The target is large ribosomal subunit protein uL29 from a Flavobacteriales bacterium.

Target sequence: MKPAVIREMTLEEVQDALMNERESLDKMRVQHAISPLENPLVLKEKKKDVARLLTELRSREEAQTEETVQEPAQQPAES

Starting antibody Fv, numbered sequentially along each chain: VH: EVKLHQSGAELVNPGASVKISCKAPGYSFLKHAMEWVKQRPGHGLEWIGEIYPKINVSNYNEKFKDKATFTADTSSNTAYMQLSSLTSDDSAVYYCAKNNFKYWGQGTTVTVSS VL: DIELTQSPSSMYASLGERVTITCKASQDIGRYLNWFQQKPGKSPKTLIYHADKLMDGVPSRFSGSGSGQDYSLIISSLEFEDMGIYYCLQSGSALLTFGGGTKLELK

Predicted complex (target, then binder):
Amino acid sequence: MKPAVIREMTLEEVQDALMNERESLDKMRVQHAISPLENPLVLKEKKKDVARLLTELRSREEAQTEETVQEPAQQPAES
Amino acid sequence: EVKLHQSGAELVNPGASVKISCKAPGYSFLKHAMEWVKQRPGHGLEWIGEIYPKINVSNYNEKFKDKATFTADTSSNTAYMQLSSLTSDDSAVYYCAKNNFKYWGQGTTVTVSS
Amino acid sequence: DIELTQSPSSMYASLGERVTITCKASQDIGRYLNWFQQKPGKSPKTLIYHADKLMDGVPSRFSGSGSGQDYSLIISSLEFEDMGIYYCLQSGSALLTFGGGTKLELK
């Protein structure tokens, strides 16, 4: 999955993709332990996808930590 | 102000397990990852990993992957970290943190007896 | 893994002195770097996030700077209450890492 595709996702799409890719990775790891995959690069690419999604999710959560303090309006009304 | 409240100190035997809780305000529990951090005297801070409660996804530091297990209970706005197969190296203060480490719990001291 | 190297590991400084603590990452972390202060027996307290953004309630004598691999925490005029241990943390990758810490003591 390309980084540019991930950056175009909504927050919910990133979260859903991360859930799905994590589950897929876990399933693949179990299969590899039982019957080693012929091409271990598939496992490596899946790990990269999970890492990219985590990095994107964390970046979006960090943007949410930025708090603009919106004080209740205590200024006189314009009229 | 956001306050994270952790469970109390634990004195445990080697080989046992311990489960540390971290309670957050309900309005913030699902919004951010819960982070877990270890601090031993003389070893500084070590990141253990995190859980995203909304989607129930955990991301572990590989060093702790076989040591720590994260869970979250959205009905109680509480995250848990279980530490298994305890040894003296696990004796430390453990912290939870949330919202890009903006808020920290008070710490939970775990002492593994010899 | 992204390693963070803090310098110095410890230092003595006088009241009113300008103090600079550095954090060098083993690769570009895109300014996803936080600074923390920890006093004995207390939880860490976040001072700076995203390299240079000051947390609410943190005195303006604290500032952060840097980009790429090189970051600094600056205390413009040291006060007695600034004694403690300072840590950096990077979140520019899926695996988060802390720096080794800098102990700041009064001369």

All structures and changes in binding described here are computed, and none has been confirmed by measurement.

With tyrosine in place of both VH Glu50 and VL Lys53, is the antibody predicted to bind less well than the starting design? Yes, far less well. VH Glu50 forms a salt bridge with target Arg58, and VL Lys53 forms one with target Glu66. Uncharged tyrosine can replace neither, and the variant cannot be placed reliably on the target. Lost charge pairing is a likely cause, though neither mutation can be blamed alone.

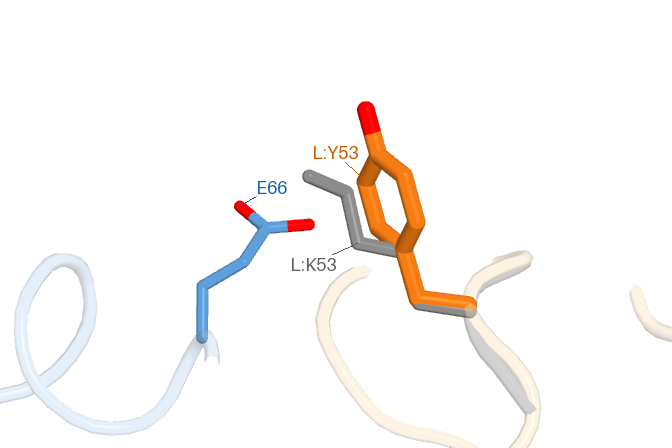
Tyrosine (orange) in place of VL Lys53 (gray) is overlaid on the earlier pose, with target Glu66 in blue. Here and below, any dashes link polar atoms that lie close in one sampled model; the description keeps to bonds found in a majority of the models.

Is predicted binding stronger or weaker with serine in place of VH Ala33 and isoleucine in place of VH Met34? Neither; it is about equal, so the starting design remains the running best. In CDR-H1, residue 33 hydrogen-bonds to target Glu61 through its backbone, which serine does too. Residue 34 makes no lasting target contact in either form.

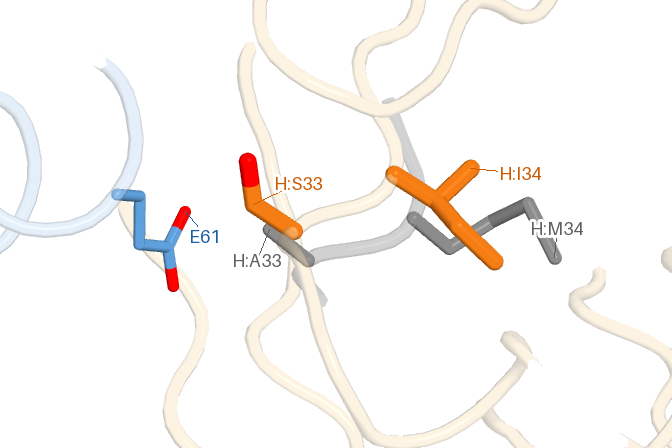
Serine in place of VH Ala33 and isoleucine in place of VH Met34 are shown with target Glu61.

Would glutamine in place of VH Ile55 improve on the running best? No, it is predicted to be a large setback. This CDR-H2 isoleucine rests against Gln15, Leu18 and Met19 on a target helix, while the glutamine variant has no dependable binding pose. A polar amide probably suits this largely hydrophobic patch poorly.

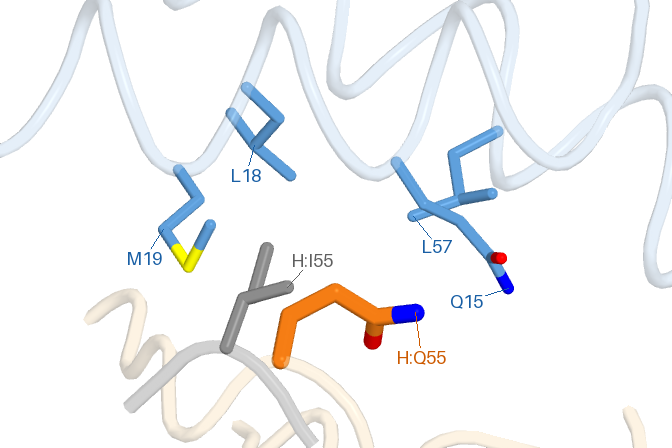
Glutamine in place of VH Ile55 is shown with target Gln15, Leu18, Met19 and Leu57.

Given threonine in place of VH His32, would the binder hold the target more firmly? No, it is expected to hold about as firmly, and the mutation is not kept. Histidine only grazes target Glu61 and Gln64. Threonine sits against Glu61, and VH Lys54 gains contact with target Gln15, but these additions bring no clear benefit.

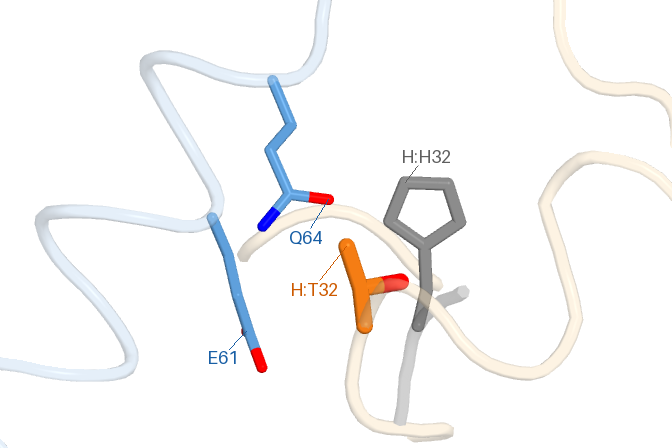
Threonine in place of VH His32 appears with target Glu61 and Gln64.

Would a variant with phenylalanine in place of VH Asn59 and serine in place of VL Leu96 be preferred for engaging the target? No, the running best is predicted to bind far better. VH Asn59 lies against target Leu54 and VL Leu96 against target Arg58, and with both replaced no reliable pose emerges. The ring may crowd its site, or the small serine may leave a gap; this round cannot separate the two.

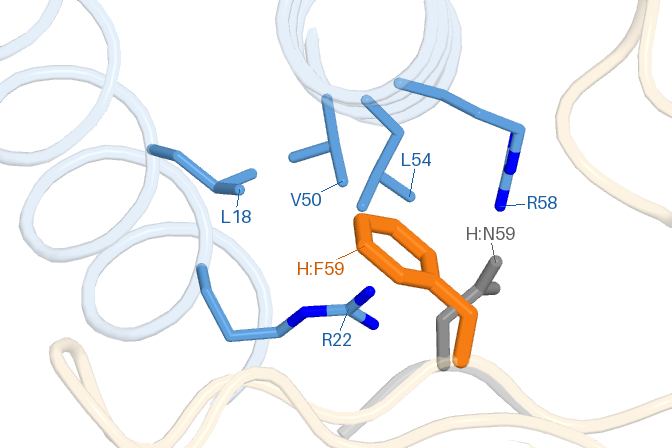
Phenylalanine in place of VH Asn59 is overlaid on the earlier pose, with target Leu18, Arg22, Val50, Leu54 and Arg58.

Does threonine in place of VH Ile55 give better affinity than the running best has? No, predicted affinity is far poorer. Where isoleucine covers target Gln15, Leu18 and Met19, threonine yields no trustworthy pose. It keeps the branched shape but is smaller and polar, so together with the glutamine result it suggests a need for hydrophobic bulk here.

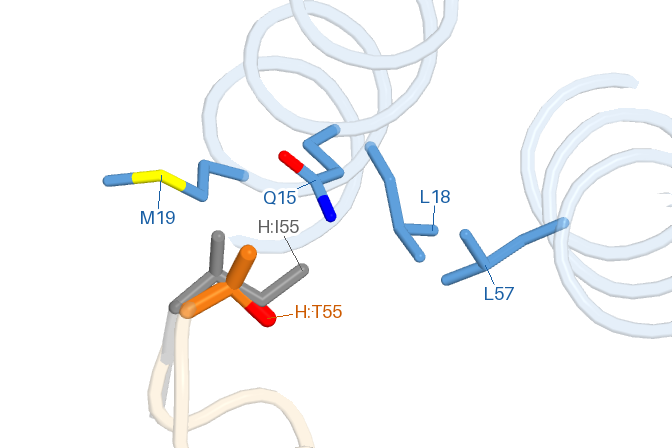
Threonine in place of VH Ile55 is overlaid on the earlier pose, with target Gln15, Leu18, Met19 and Leu57.

Would the antibody bind less well with phenylalanine in place of VH Tyr52 and serine in place of VL Ala94? No, it is predicted to bind better, and it becomes the running best. Phenylalanine keeps the ring's contacts with target Leu54, Leu57 and Glu61. In CDR-L3, serine stays against target Ala51 and Leu54 and adds a backbone hydrogen bond to Thr55.

Elsewhere, VH His32 gains hydrogen bonds to target Thr65 and the Glu61 backbone, and VH Lys102 forms a salt bridge with target Glu62, which loses its contact with VL Tyr32. The new polar contacts may help, but neither mutation can take sole credit.

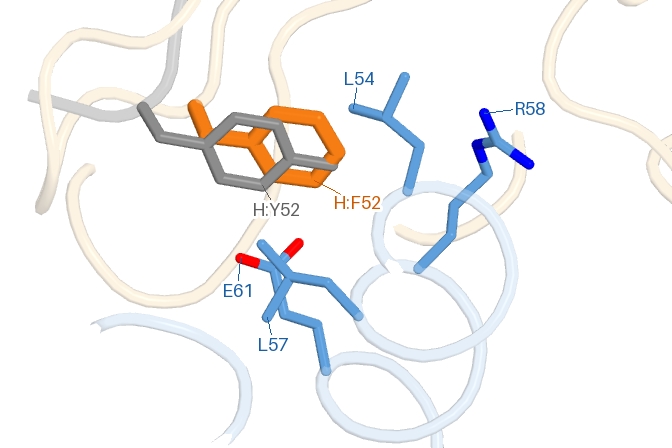
Phenylalanine in place of VH Tyr52 is shown with target Leu54, Leu57, Arg58 and Glu61.

Which word fits predicted binding with isoleucine in place of VH Val57, stronger or weaker? Stronger, and the mutation is carried forward. In the running best, valine rests on target Leu18 alone, whereas isoleucine also reaches Met19 and Arg22. Its extra carbon probably lets CDR-H2 bury more of this hydrophobic helix face.

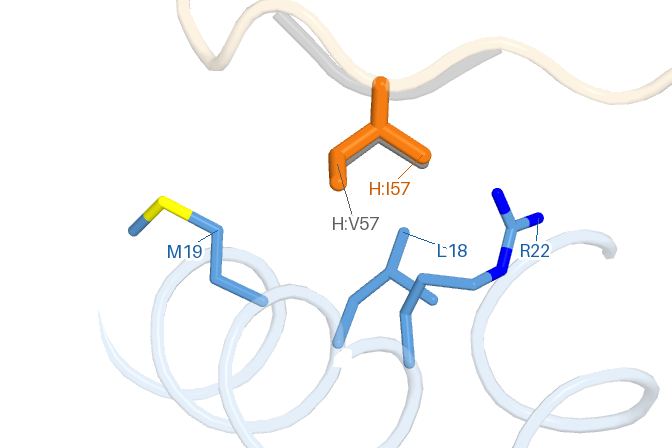
Isoleucine in place of VH Val57 appears with target Leu18, Met19 and Arg22.

Would it be an improvement to have lysine in place of VL Tyr32? Yes, predicted binding improves, and this variant becomes the running best. The CDR-L1 tyrosine lies against target Ser59, while lysine only brushes Thr55 and Ser59. VL Leu96 also eases away from target Arg58. These contacts do not explain the gain, though a positive charge might suit the target's nearby glutamates.

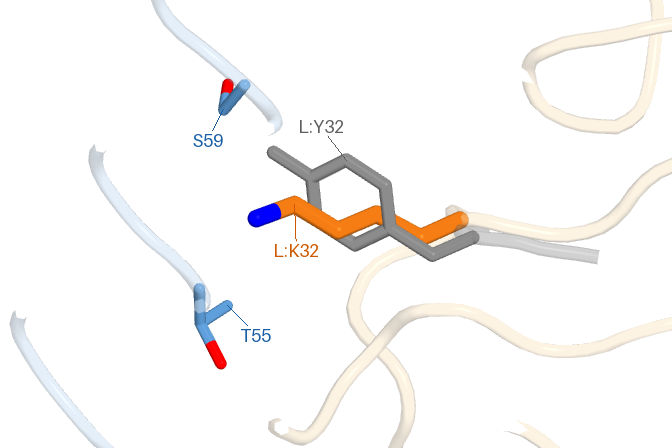
Lysine in place of VL Tyr32 is shown with target Thr55 and Ser59.

If the binder had tyrosine in place of VH Lys31, would it grip more firmly? No, its modelled grip is far weaker. Lysine skims target Glu61, Gln64 and Thr68, and tyrosine skims only the first two, while VL Leu96 settles back against target Arg58. Such small shifts do not account for the loss. One possibility is that positive charge matters beside this acidic stretch even without close contact.

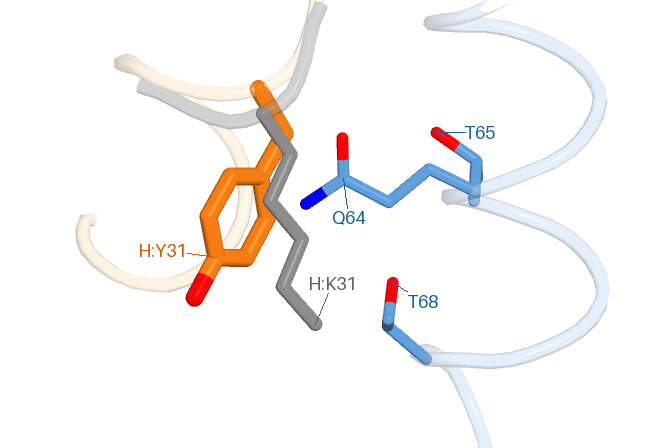
Tyrosine in place of VH Lys31 is shown with target Gln64, Thr65 and Thr68.

Is phenylalanine in place of VH Tyr103 preferable for engaging the target? No; neither version is predicted to bind better, so tyrosine stays. This CDR-H3 position has no sustained target contact with or without the hydroxyl. VL Leu96 gains contact with target Arg58 and VH Ile57 loses it with target Met19, to little net effect.

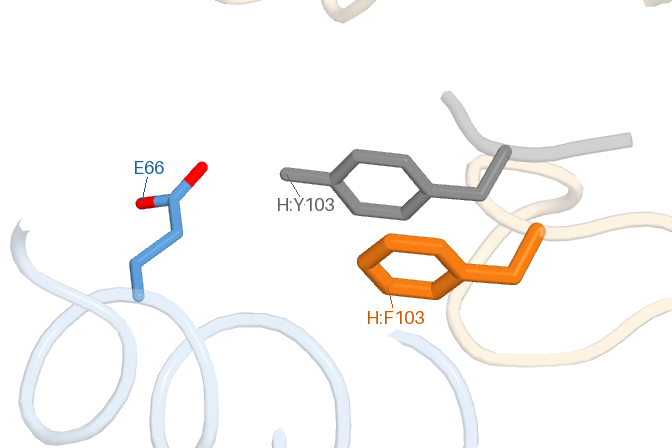
Phenylalanine in place of VH Tyr103 appears with target Glu66.

Does arginine in place of VH Lys31 raise affinity? No, computed affinity is about equal, and lysine stays. Both side chains make only glancing contact with target Glu61, Gln64 and Thr68. That arginine is tolerated where tyrosine is not supports the idea that charge is what counts here.

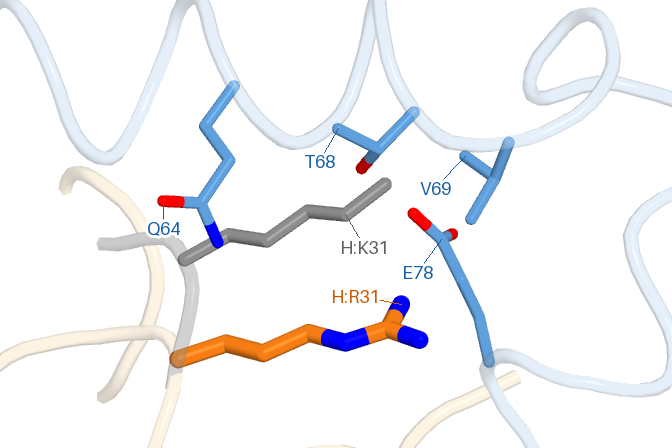
Arginine in place of VH Lys31 is shown with target Gln64, Thr68, Val69 and Glu78.

Would a variant with threonine in place of VH Ile57 bind less well than the running best? Yes, the prediction is much weaker binding. Threonine keeps target Leu18 but gives up Met19 and Arg22. The salt bridge from VH Lys102 to target Glu62 also goes, though VL Leu96 regains target Arg58. A shorter, more polar side chain probably covers the hydrophobic patch poorly.

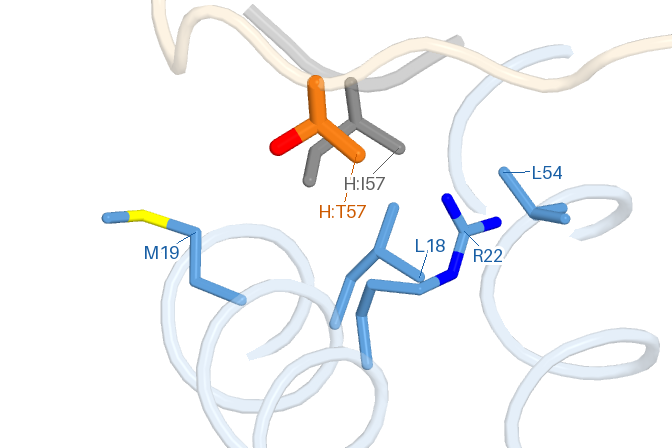
Threonine in place of VH Ile57 is shown with target Leu18, Met19, Arg22 and Leu54.

Does leucine in place of VL Tyr49 make binding stronger or weaker? Neither; it is predicted to be about equal, and tyrosine stays. Either side chain at this framework position only grazes target Glu62. VL Ser94 gains a backbone hydrogen bond to target Arg58, while VH Lys102 loses its salt bridge to target Glu62, which suggests that this bridge is not essential.

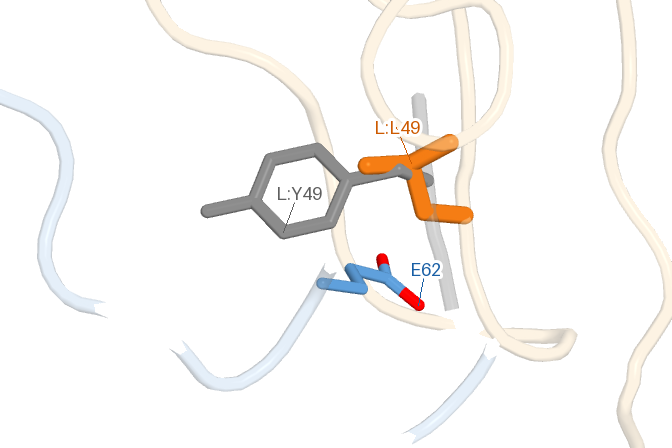
Leucine in place of VL Tyr49 appears with target Glu62.

Would switching to asparagine in place of VH Ile57 improve the binder? No, it is a large predicted setback. Close packing against target Leu18, Met19 and Arg22 dwindles to a light touch on Leu18 and Arg22. New contacts from VL Ser94 and VL Leu96 to target Arg58 do not make up for it. As with threonine, lost hydrophobic coverage is the likely reason.

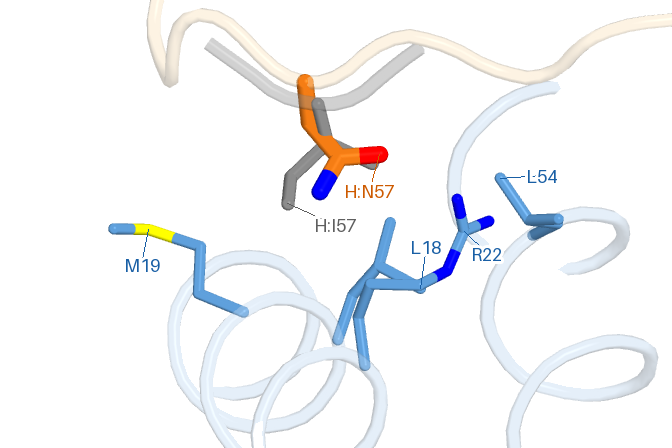
Asparagine in place of VH Ile57 is shown with target Leu18, Met19, Arg22 and Leu54.

With methionine in place of VL Leu96, would the binder hold on more firmly? No, its predicted hold is about the same, and leucine stays. Leucine scarcely reaches target Arg58 in the running best, whereas the longer methionine lies against it. That arginine also gains packing from VH Glu50 and a backbone hydrogen bond from VL Ser94, so added contacts need not mean a better design.

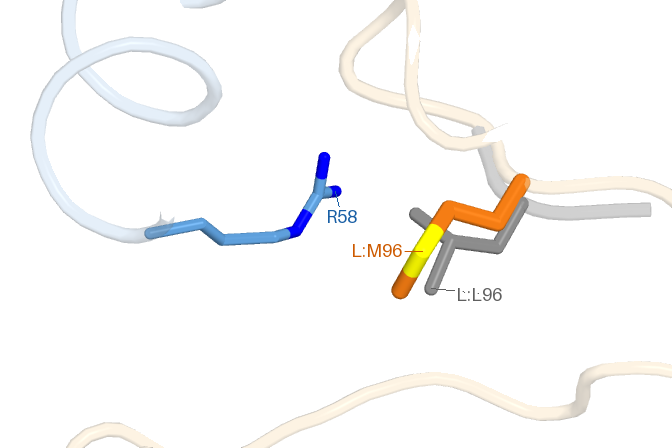
Methionine in place of VL Leu96 is shown with target Arg58.

The overall best design has phenylalanine in place of VH Tyr52, isoleucine in place of VH Val57, lysine in place of VL Tyr32 and serine in place of VL Ala94. It is predicted to bind far better than the start, with moderate confidence in the modelled interface.

Final sequence: VH: EVKLHQSGAELVNPGASVKISCKAPGYSFLKHAMEWVKQRPGHGLEWIGEIFPKINISNYNEKFKDKATFTADTSSNTAYMQLSSLTSDDSAVYYCAKNNFKYWGQGTTVTVSS VL: DIELTQSPSSMYASLGERVTITCKASQDIGRKLNWFQQKPGKSPKTLIYHADKLMDGVPSRFSGSGSGQDYSLIISSLEFEDMGIYYCLQSGSSLLTFGGGTKLELK

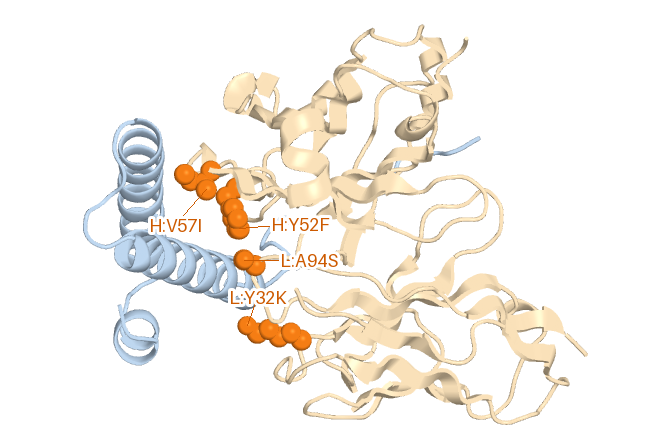
The whole final complex shows the target in pale blue, the binder in pale orange and the side chains that differ from the start as orange spheres.

Against this target, the predictions favor a hydrophobic CDR-H2: isoleucine at VH 55 and 57 over target Leu18 and Met19, and an aromatic ring at VH 52 against target Leu54 and Leu57. Phenylalanine there is favored together with serine at VL 94, beside target Ala51, Leu54 and Thr55. Around this core, the favored design pairs VH Glu50 with target Arg58, and hydrogen-bonds to target Glu61 through VH His32 and the VH Ala33 backbone, and to target Glu62 through VH Asn100 and VL His50. At the rim, the predictions favor lysine or arginine at VH 31 and lysine at VL 32, despite their slight contacts.

They argue against polar side chains at VH 55 or 57 and tyrosine at VH 31. They also disfavor two changes tried only as pairs: tyrosines at VH 50 and VL 53, and phenylalanine at VH 59 with serine at VL 96.